# Point mutations in a minibinder against a polyketide cyclase family protein

The target was a polyketide cyclase/dehydrase/lipid transport protein from Actinomycetes.

Target sequence: MRPMFEVDGVVRAPLSEVTDLVLTVHAQAVQPDGYQVHVDVDRDRRTLGVQGNWWYRGEYRLEPDPAGTRIVYSVFNVAKRGRALVPLANKLFIGYRESMRRALAEMIRDLERKLA

Starting binder sequence: MNIREYFPIVLESIAIFYGIDPKEDKKIWKNEDKIDKIIKKYEKSFEKYYKKAKKSKKARKKFEKILDEFTKELKKEVLKILK

Predicted structure:
């Protein structure tokens, strides 16, 4: 499946430590009360998924990098109905790729702080 | 597909892309009459032009305009409710 978009960055910390923090601590932080977001963790693939009820799936994936750990955040359109309309709706949400890039940059800074 | 199947797609985009706190779902619920008025305003034109858009570039452009107008109005109202 091809993502609608991807952002990535590098955490200057070992893969195993970053993976443990993201798949435990961050996974708990993204599980909100009352909003229907489903969180899944796959340690073999090193992924943390955040999936809505209608079309949205965001997925963090952790990969080796020469400077430490690469985090890739991918957004997928997983709609079962009206899939072709999702890109049309999302035209009005200009800047969300940049918002996700900034959010990932903040997450990376936080991870480096915790692991320093 | 109809506007009531499209509407939740828009709500999910609003929630995800604006980082809406899950606790605020109740505010949206309390104001469903305002949201329903917007849905009803566009429902017939959405259905009409969604069907026609498969056969005509002119109808497709009109459908995309209806979609944009509905999505803008819904987005504005939901964000107003959450303020």
């Amino acid at each position: 499946m091809r993502p609608m978009f991807e952002v990535d960055g590098v955490v200057r910390a070992p893969l195993s430590e970053v993976t443990d923090l993201v798949l435990t601590v961050h996974a708990q932080a993204v599980q909100p009360d009352g909003y229907q977001v489903h969180v899944d963790v796959d340690r073999d693939r090193r992924t943390l998924g955040v999936q809505g009820n209608w079309w949205y799936r965001g997925e963090y994936r952790l990969e080796p990098d020469p400077a430490g750990t690469r985090i890739v955040y991918s957004v997928f359109n997983v709609a079962k109905r009206g899939r072709a309309l999702v890109p049309l709706a999302n035209k009005l949400f200009i800047g969300y790729r940049e918002s996700m890039r900034r959010a990932l940059a903040e997450m990376i800074r936080d991870l480096e702080r915790k692991l320093a | 597909m109809n506007i009531r199947e499209y509407f939740p797609i828009v709500l999910e985009s609003i929630a995800i892309f604006y980082g809406i706190d899950p606790k605020e779902d109740k505010k949206i619920w309390k104001n469903e009459d305002k949201i329903d008025k917007i849905i009803k305003k566009y429902e017939k034109s959405f259905e009409k032009y969604y069907k026609k858009a498969k056969k005509s570039k002119k109808a497709r452009k009109k459908f995309e305009k209806i979609l944009d107008e509905f999505t803008k109005e819904l987005k504005k109202e939901v964000l107003k409710i959450l303020k």

All structures and changes in binding described here were predicted by computer, and none was measured experimentally.

## 1. Isoleucine 16 to valine

The first mutant changed isoleucine 16 to valine in the binder's first helix, shortening a side chain that rested against the target's Tyr56. It ranked about level with the starting design, which remained the running best. Valine still reached Tyr56, so the extra methyl group probably contributed little.

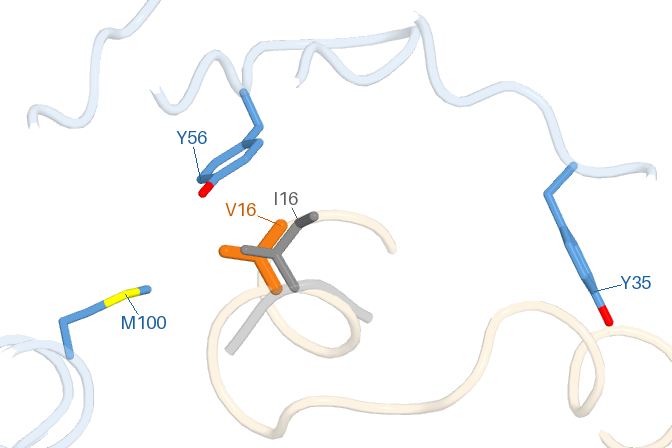
Isoleucine 16 to valine, with the old side chain in gray, the new one in orange, and target residues Tyr35, Tyr56 and Met100 in blue. Each close-up shows one of several predicted models, with close polar atoms joined by dashes; the description keeps to bonds found in a majority of the models.

## 2. Phenylalanine 17 to alanine

Next door, phenylalanine 17 to alanine removed a ring that lay among the target's Trp55, Asn90, Phe93 and Tyr96. The mutant ranked lower and was dropped. Alanine kept Phe93 and Tyr96 but lost Trp55 and Asn90, suggesting that the ring was needed to span this patch.

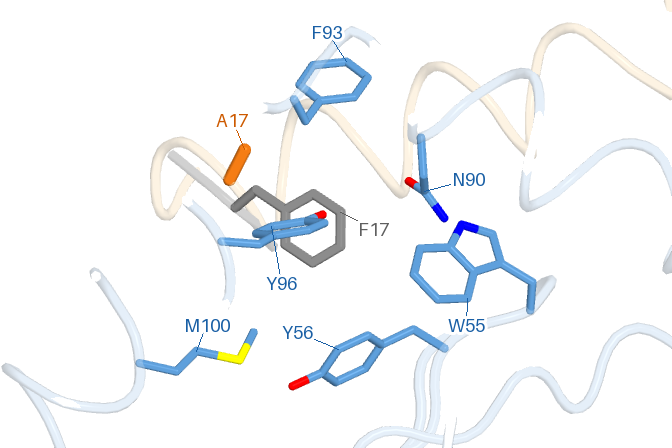
Phenylalanine 17 to alanine, among target residues Trp55, Asn90, Phe93 and Tyr96.

## 3. Serine 13 to arginine

The binder's Ser13 hydrogen-bonded to the target's Trp55 and Asn90 and sat against its Phe93. With arginine in its place, the design ranked far lower and was discarded. No reliable binding arrangement was predicted. Most likely a long, charged side chain could not fit where the small hydroxyl had found its partners.

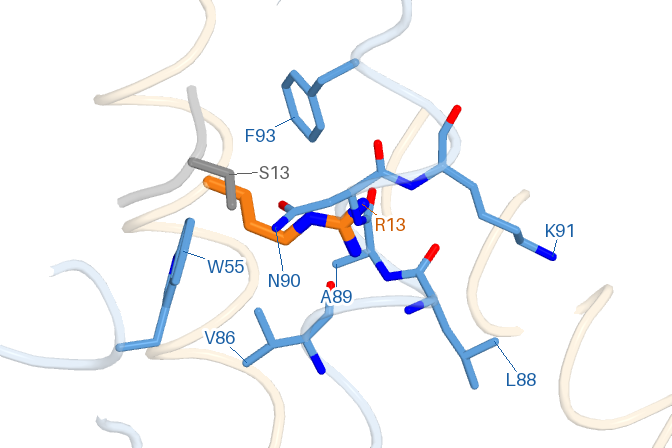
Serine 13 to arginine, overlaid on the earlier pose beside target residues Trp55, Asn90 and Phe93.

## 4. Phenylalanine 17 to lysine

Phenylalanine 17 to lysine put a flexible cation in place of the ring that touched the target's Trp55, Asn90, Phe93 and Tyr96. This ranked lower, leaving the starting design ahead. Like alanine, lysine held only Phe93 and Tyr96. The binder's Tyr18 also came off Phe93, and its Lys75 lost a hydrogen bond to the backbone of the target's Leu92. Length alone apparently could not replace a flat, nonpolar ring in these aromatic surroundings.

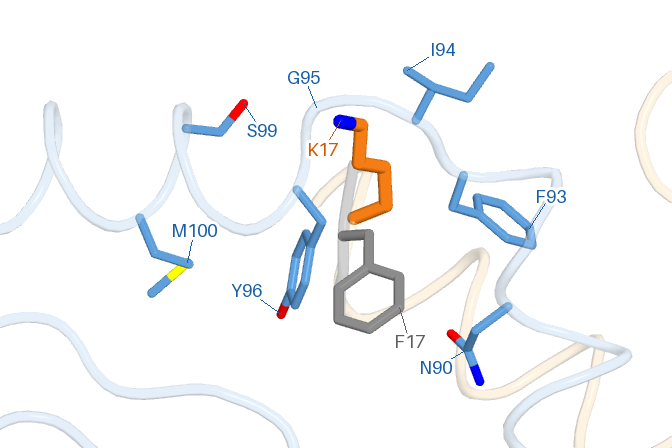
Phenylalanine 17 to lysine, with target residues Asn90, Phe93 and Tyr96.

## 5. Proline 22 to alanine

In the binder's second helix, proline 22 to alanine altered a residue that leaned on the target's Pro32, Asp33 and Gly34. The mutant ranked higher and became the running best. Alanine only grazed Asp33 and Gly34, so added contact did not explain the gain. Removing the rigid ring may have let the helix settle more comfortably beside this target loop.

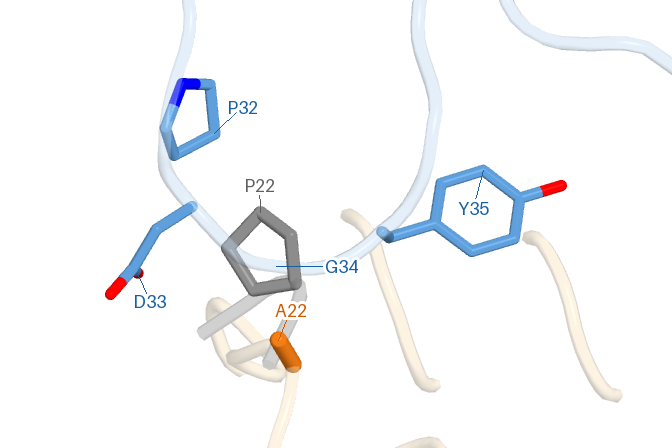
Proline 22 to alanine, next to target residues Pro32, Asp33, Gly34 and Tyr35.

## 6. Lysine 76 to glutamate

With Ala22 carried forward, lysine 76 to glutamate reversed a charge in the binder's third helix, at a position with no persistent target contact. The ranking hardly moved, and lysine stayed. Glutamate found no lasting partner either. The binder's Ile16 and Lys72 lost touch with the target's Tyr35 and Leu92, respectively, at little apparent cost.

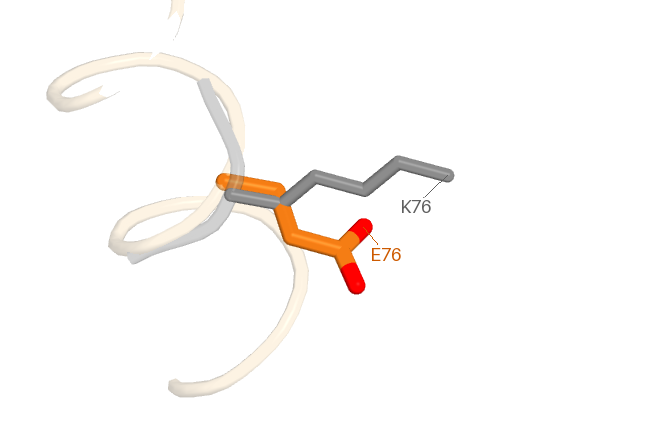
Lysine 76 to glutamate, with no target residue near enough to draw.

## 7. Proline 8 to leucine

Proline 8, which lay against the target's Trp54 from the binder's first helix, was changed to leucine. The result ranked on a par with the running best and was not kept. Leucine also met Trp54, while the binder's Ile9 slipped away from the target's Gly82. The larger side chain seemed to offer no net advantage.

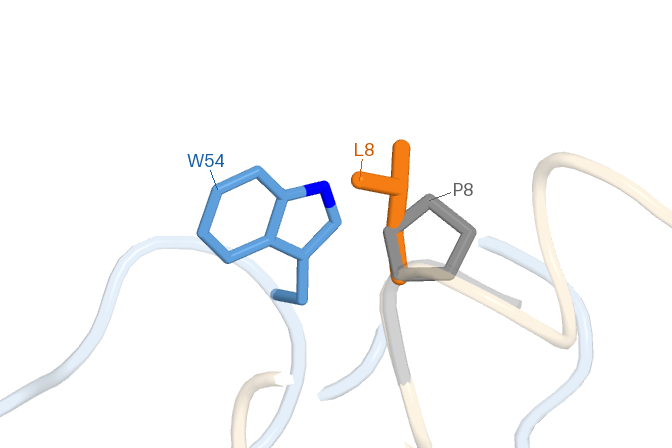
Proline 8 to leucine, beside the target's Trp54.

## 8. Methionine 1 to tryptophan

At the binder's N terminus, methionine 1 to tryptophan enlarged a residue touching the target's Gly82 and Leu85. This mutant ranked far lower and was set aside. Its placement on the target was too uncertain to read contacts from, but a rigid indole may have been unable to fit where flexible methionine could.

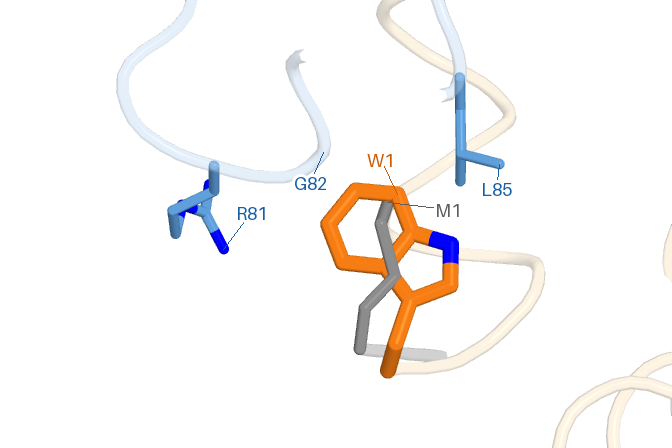
Methionine 1 to tryptophan, near target residues Arg81, Gly82 and Leu85.

## 9. Glutamate 5 to phenylalanine

The binder's Glu5 formed a salt bridge with Arg81 in a target loop. Mutating it to phenylalanine gave a design that ranked far lower, so glutamate stayed. The prediction no longer settled on a dependable complex. Phenylalanine could not supply a countercharge, which suggested that the ion pair helped position this end of the first helix.

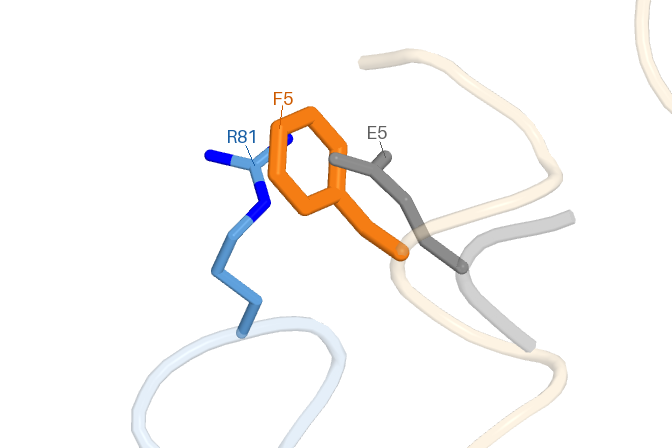
Glutamate 5 to phenylalanine, superimposed on the earlier pose with the target's Arg81.

## 10. Threonine 71 to asparagine

Threonine 71 to asparagine changed a residue of the binder's third helix that rested on the target's Leu92. It ranked higher, and the running best now carried both Ala22 and Asn71. Asparagine kept the Leu92 contact and added a hydrogen bond to the backbone of the target's Leu88, although the binder's Lys75 gave up its bond to the Leu92 backbone. The amide probably reached a main-chain partner that the shorter threonine could not, making the exchange worthwhile.

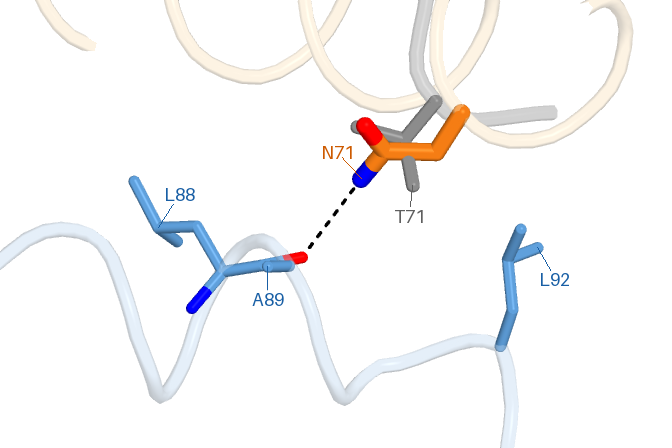
Threonine 71 to asparagine, with target residues Leu88, Ala89 and Leu92.

## 11. Proline 8 to methionine

Proline 8 to methionine again replaced the binder ring lying on the target's Trp54. The mutant ranked lower than the running best and was dropped. Methionine still touched Trp54, and contacts appeared elsewhere: binder Glu5 with target Trp54, binder Val10 with target Ala89, and the restored hydrogen bond from binder Lys75 to target Leu92. These gains did not explain the decline.

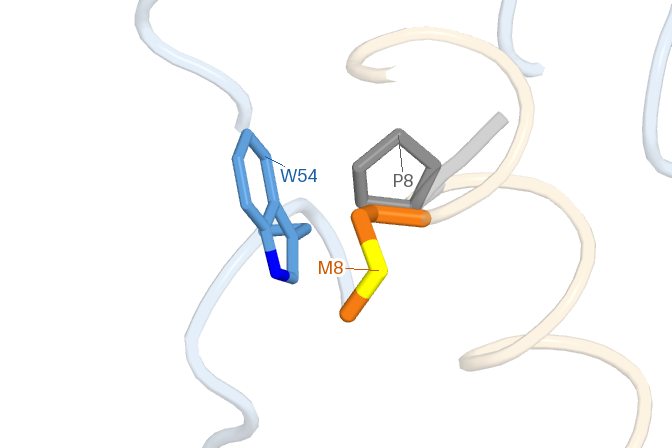
Proline 8 to methionine, alongside the target's Trp54.

## 12. Aspartate 25 to glutamate

Aspartate 25 to glutamate lengthened an acid in the binder's second helix that only brushed the target's Gln36. The two designs ranked about equally, and aspartate was retained. Glutamate reached the target's Tyr35, but this contact seemed to add little.

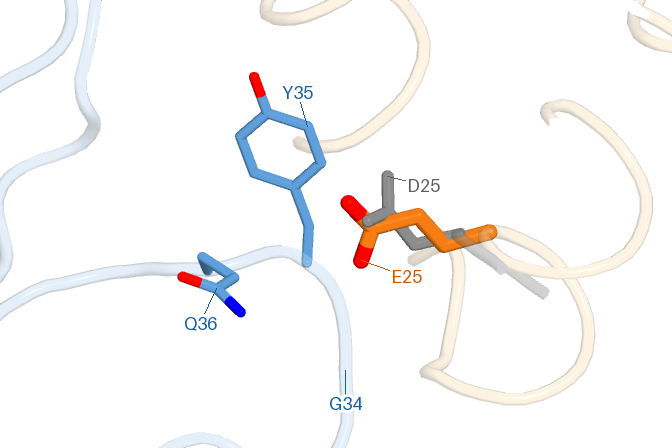
Aspartate 25 to glutamate, near target residues Gly34, Tyr35 and Gln36.

## 13. Alanine 22 to isoleucine

In the running best, the binder's Ala22 now sat against the target's Asp33 and Gly34. Changing it to isoleucine ranked lower, so alanine remained. Isoleucine touched the same residues and gained no new partner. Since alanine had also outranked proline, a small side chain appeared to suit this loop best, perhaps helped by alanine's preference for helices.

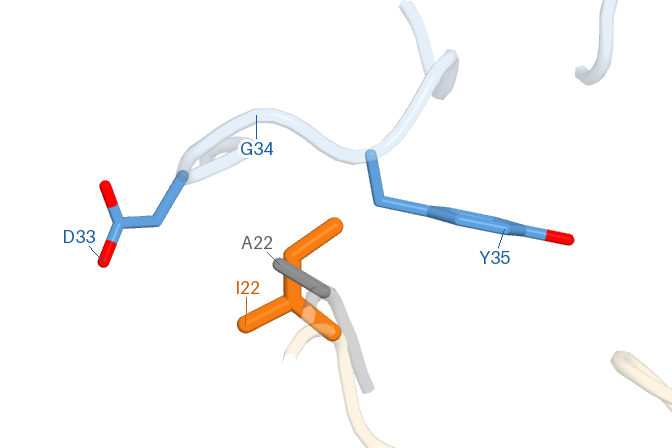
Alanine 22 to isoleucine, beside target residues Asp33, Gly34 and Tyr35.

## 14. Tyrosine 6 to asparagine

Tyrosine 6 to asparagine removed a binder ring that covered Leu85 and Ala89 on a target helix. The design ranked far lower and went no further. It could not be placed on the target with any certainty. A short polar amide was presumably a poor cover for that nonpolar surface.

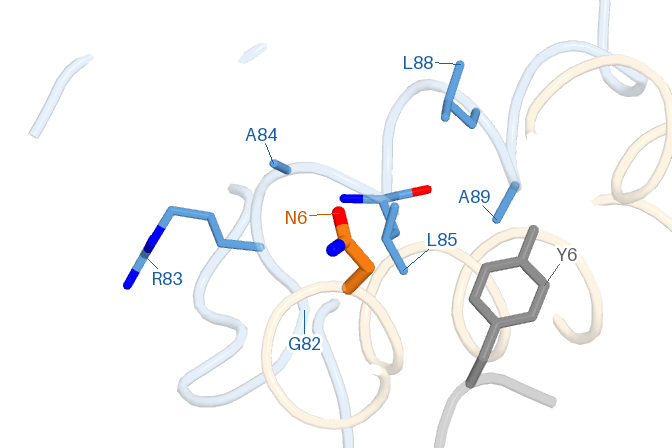
Tyrosine 6 to asparagine, laid over the earlier pose near target residues Leu85, Leu88 and Ala89.

## 15. Lysine 75 to methionine

The binder's Lys75, by now simply lying along the target's Leu92 and Phe93, was mutated to methionine. The ranking was essentially unchanged, and the running best stood. Methionine kept only the Phe93 contact, implying that neither the charge nor the touch on Leu92 mattered much in this background.

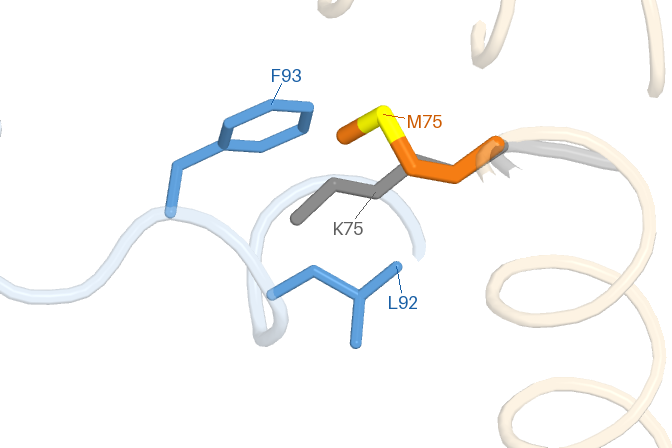
Lysine 75 to methionine, with target residues Leu92 and Phe93.

## 16. Phenylalanine 46 to glycine

Phenylalanine 46 to glycine deleted a side chain in the binder's second helix that made only glancing contact with the target's Leu85. The mutant ranked far lower and was discarded. No trustworthy complex emerged, which so slight a contact could hardly explain. More plausibly, the ring supported the binder's own core, and glycine both left a cavity and loosened the helix.

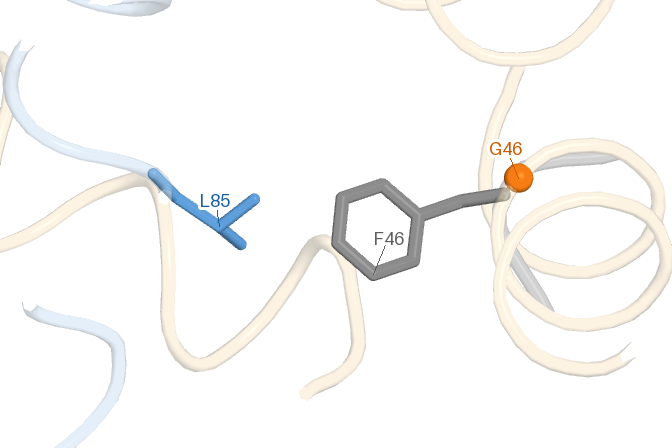
Phenylalanine 46 to glycine, overlaid on the earlier pose with the target's Leu85.

## 17. Glutamate 5 to arginine

Glutamate 5 to arginine reversed the binder charge that paired with the target's Arg81. It ranked far lower and was not carried forward. As with phenylalanine here, the binding mode became uncertain. Loss of the salt bridge was the likely common cause, with repulsion between the arginines a possible further penalty.

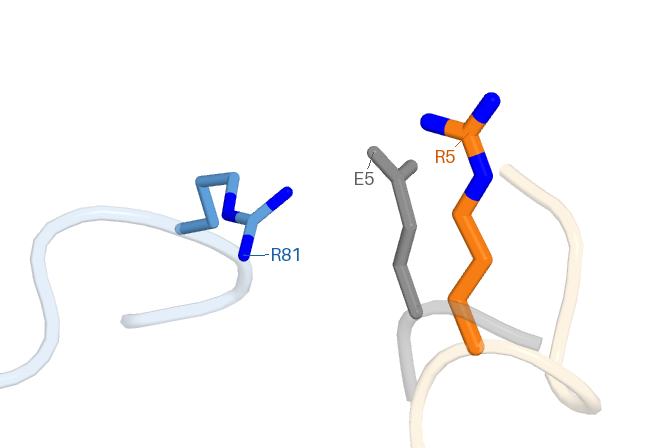
Glutamate 5 to arginine, next to the target's Arg81.

## 18. Phenylalanine 17 to tryptophan

Phenylalanine 17 to tryptophan enlarged the binder ring nestled among the target's Trp55, Asn90, Phe93 and Tyr96. This mutant ranked far lower, and phenylalanine stayed. Tryptophan touched Phe93 and Tyr96 and even hydrogen-bonded to Tyr96, but like alanine and lysine it lost Trp55 and Asn90. The site seemed to select for the shape of phenylalanine, and a new hydrogen bond did not compensate.

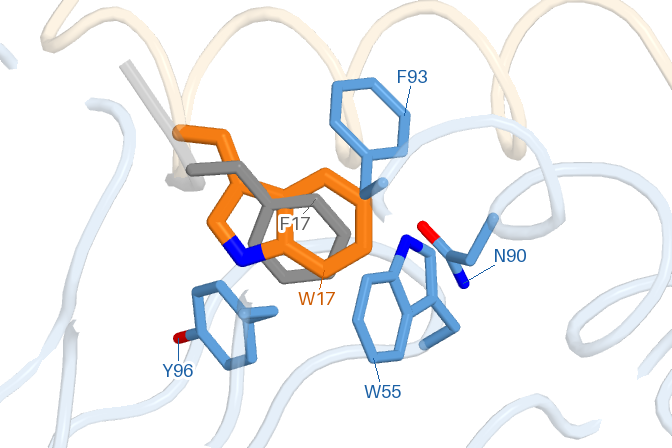
Phenylalanine 17 to tryptophan, among target residues Trp55, Asn90, Phe93 and Tyr96.

## 19. Tyrosine 6 to arginine

Tyrosine 6 to arginine put a long, charged side chain where the binder's ring had met the target's Leu85 and Ala89. Against the running best it ranked far lower, and it was dropped. The prediction gave no secure docking. With both a short and a long polar replacement faring badly, the patch probably needed a broad nonpolar face.

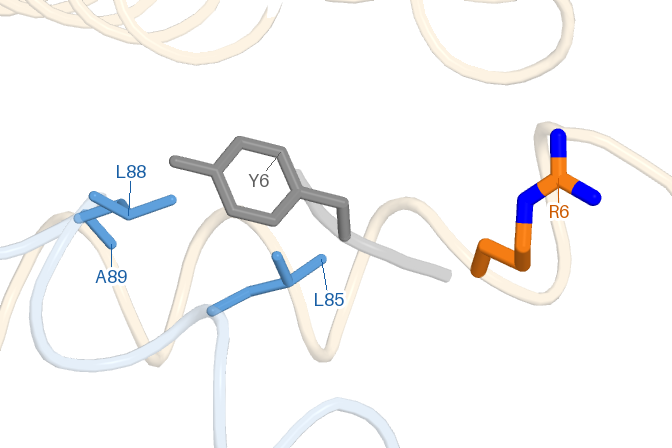
Tyrosine 6 to arginine, superimposed on the earlier pose with target residues Leu85, Leu88 and Ala89.

## The final design and what the predictions favored

The overall best design carried proline 22 to alanine and threonine 71 to asparagine. It ranked far higher than the start, and its interface was predicted with confidence.

Final binder sequence: MNIREYFPIVLESIAIFYGIDAKEDKKIWKNEDKIDKIIKKYEKSFEKYYKKAKKSKKARKKFEKILDEFNKELKKEVLKILK

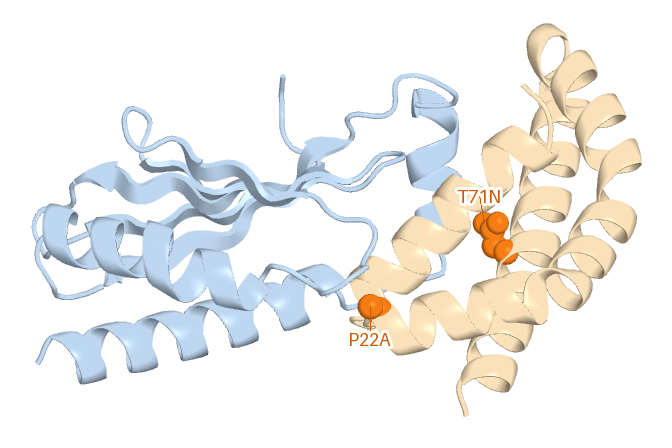
The final complex, with the target in pale blue, the binder in pale orange and the side chains that differ from the start as orange spheres.

Much of the modelled interface ran along the binder's first helix. There the predictions favored an acid at position 5 opposite the target's Arg81, tyrosine at 6 over its Leu85 and Ala89, a small hydrogen-bonding serine at 13 beside its Trp55 and Asn90, and phenylalanine at 17 linking those residues with its Phe93 and Tyr96. Methionine was preferred to tryptophan at position 1. The binder's Glu12 bonded to the target backbone from Asn53 to Tyr56, its Ile9 lay against the target's Trp55, and its Asp68 paired with the target's Lys91, but these were never mutated, so their importance remained untested.

The gains in predicted binding came from a small residue at binder position 22, beside the target's Asp33 and Gly34, and an amide at 71 that reached the backbone of the target's Leu88. Binder positions 16, 25, 75 and 76 tolerated the substitutions tried, while position 8 accepted leucine but, in a later background, did worse with methionine.

The predictions disfavored adding bulk at binder positions 1, 13 and 22, removing the acid at 5, putting asparagine or arginine at 6, and every replacement tried at 17. They also favored keeping the binder's Phe46, which hardly met the target but probably held the binding helices in place.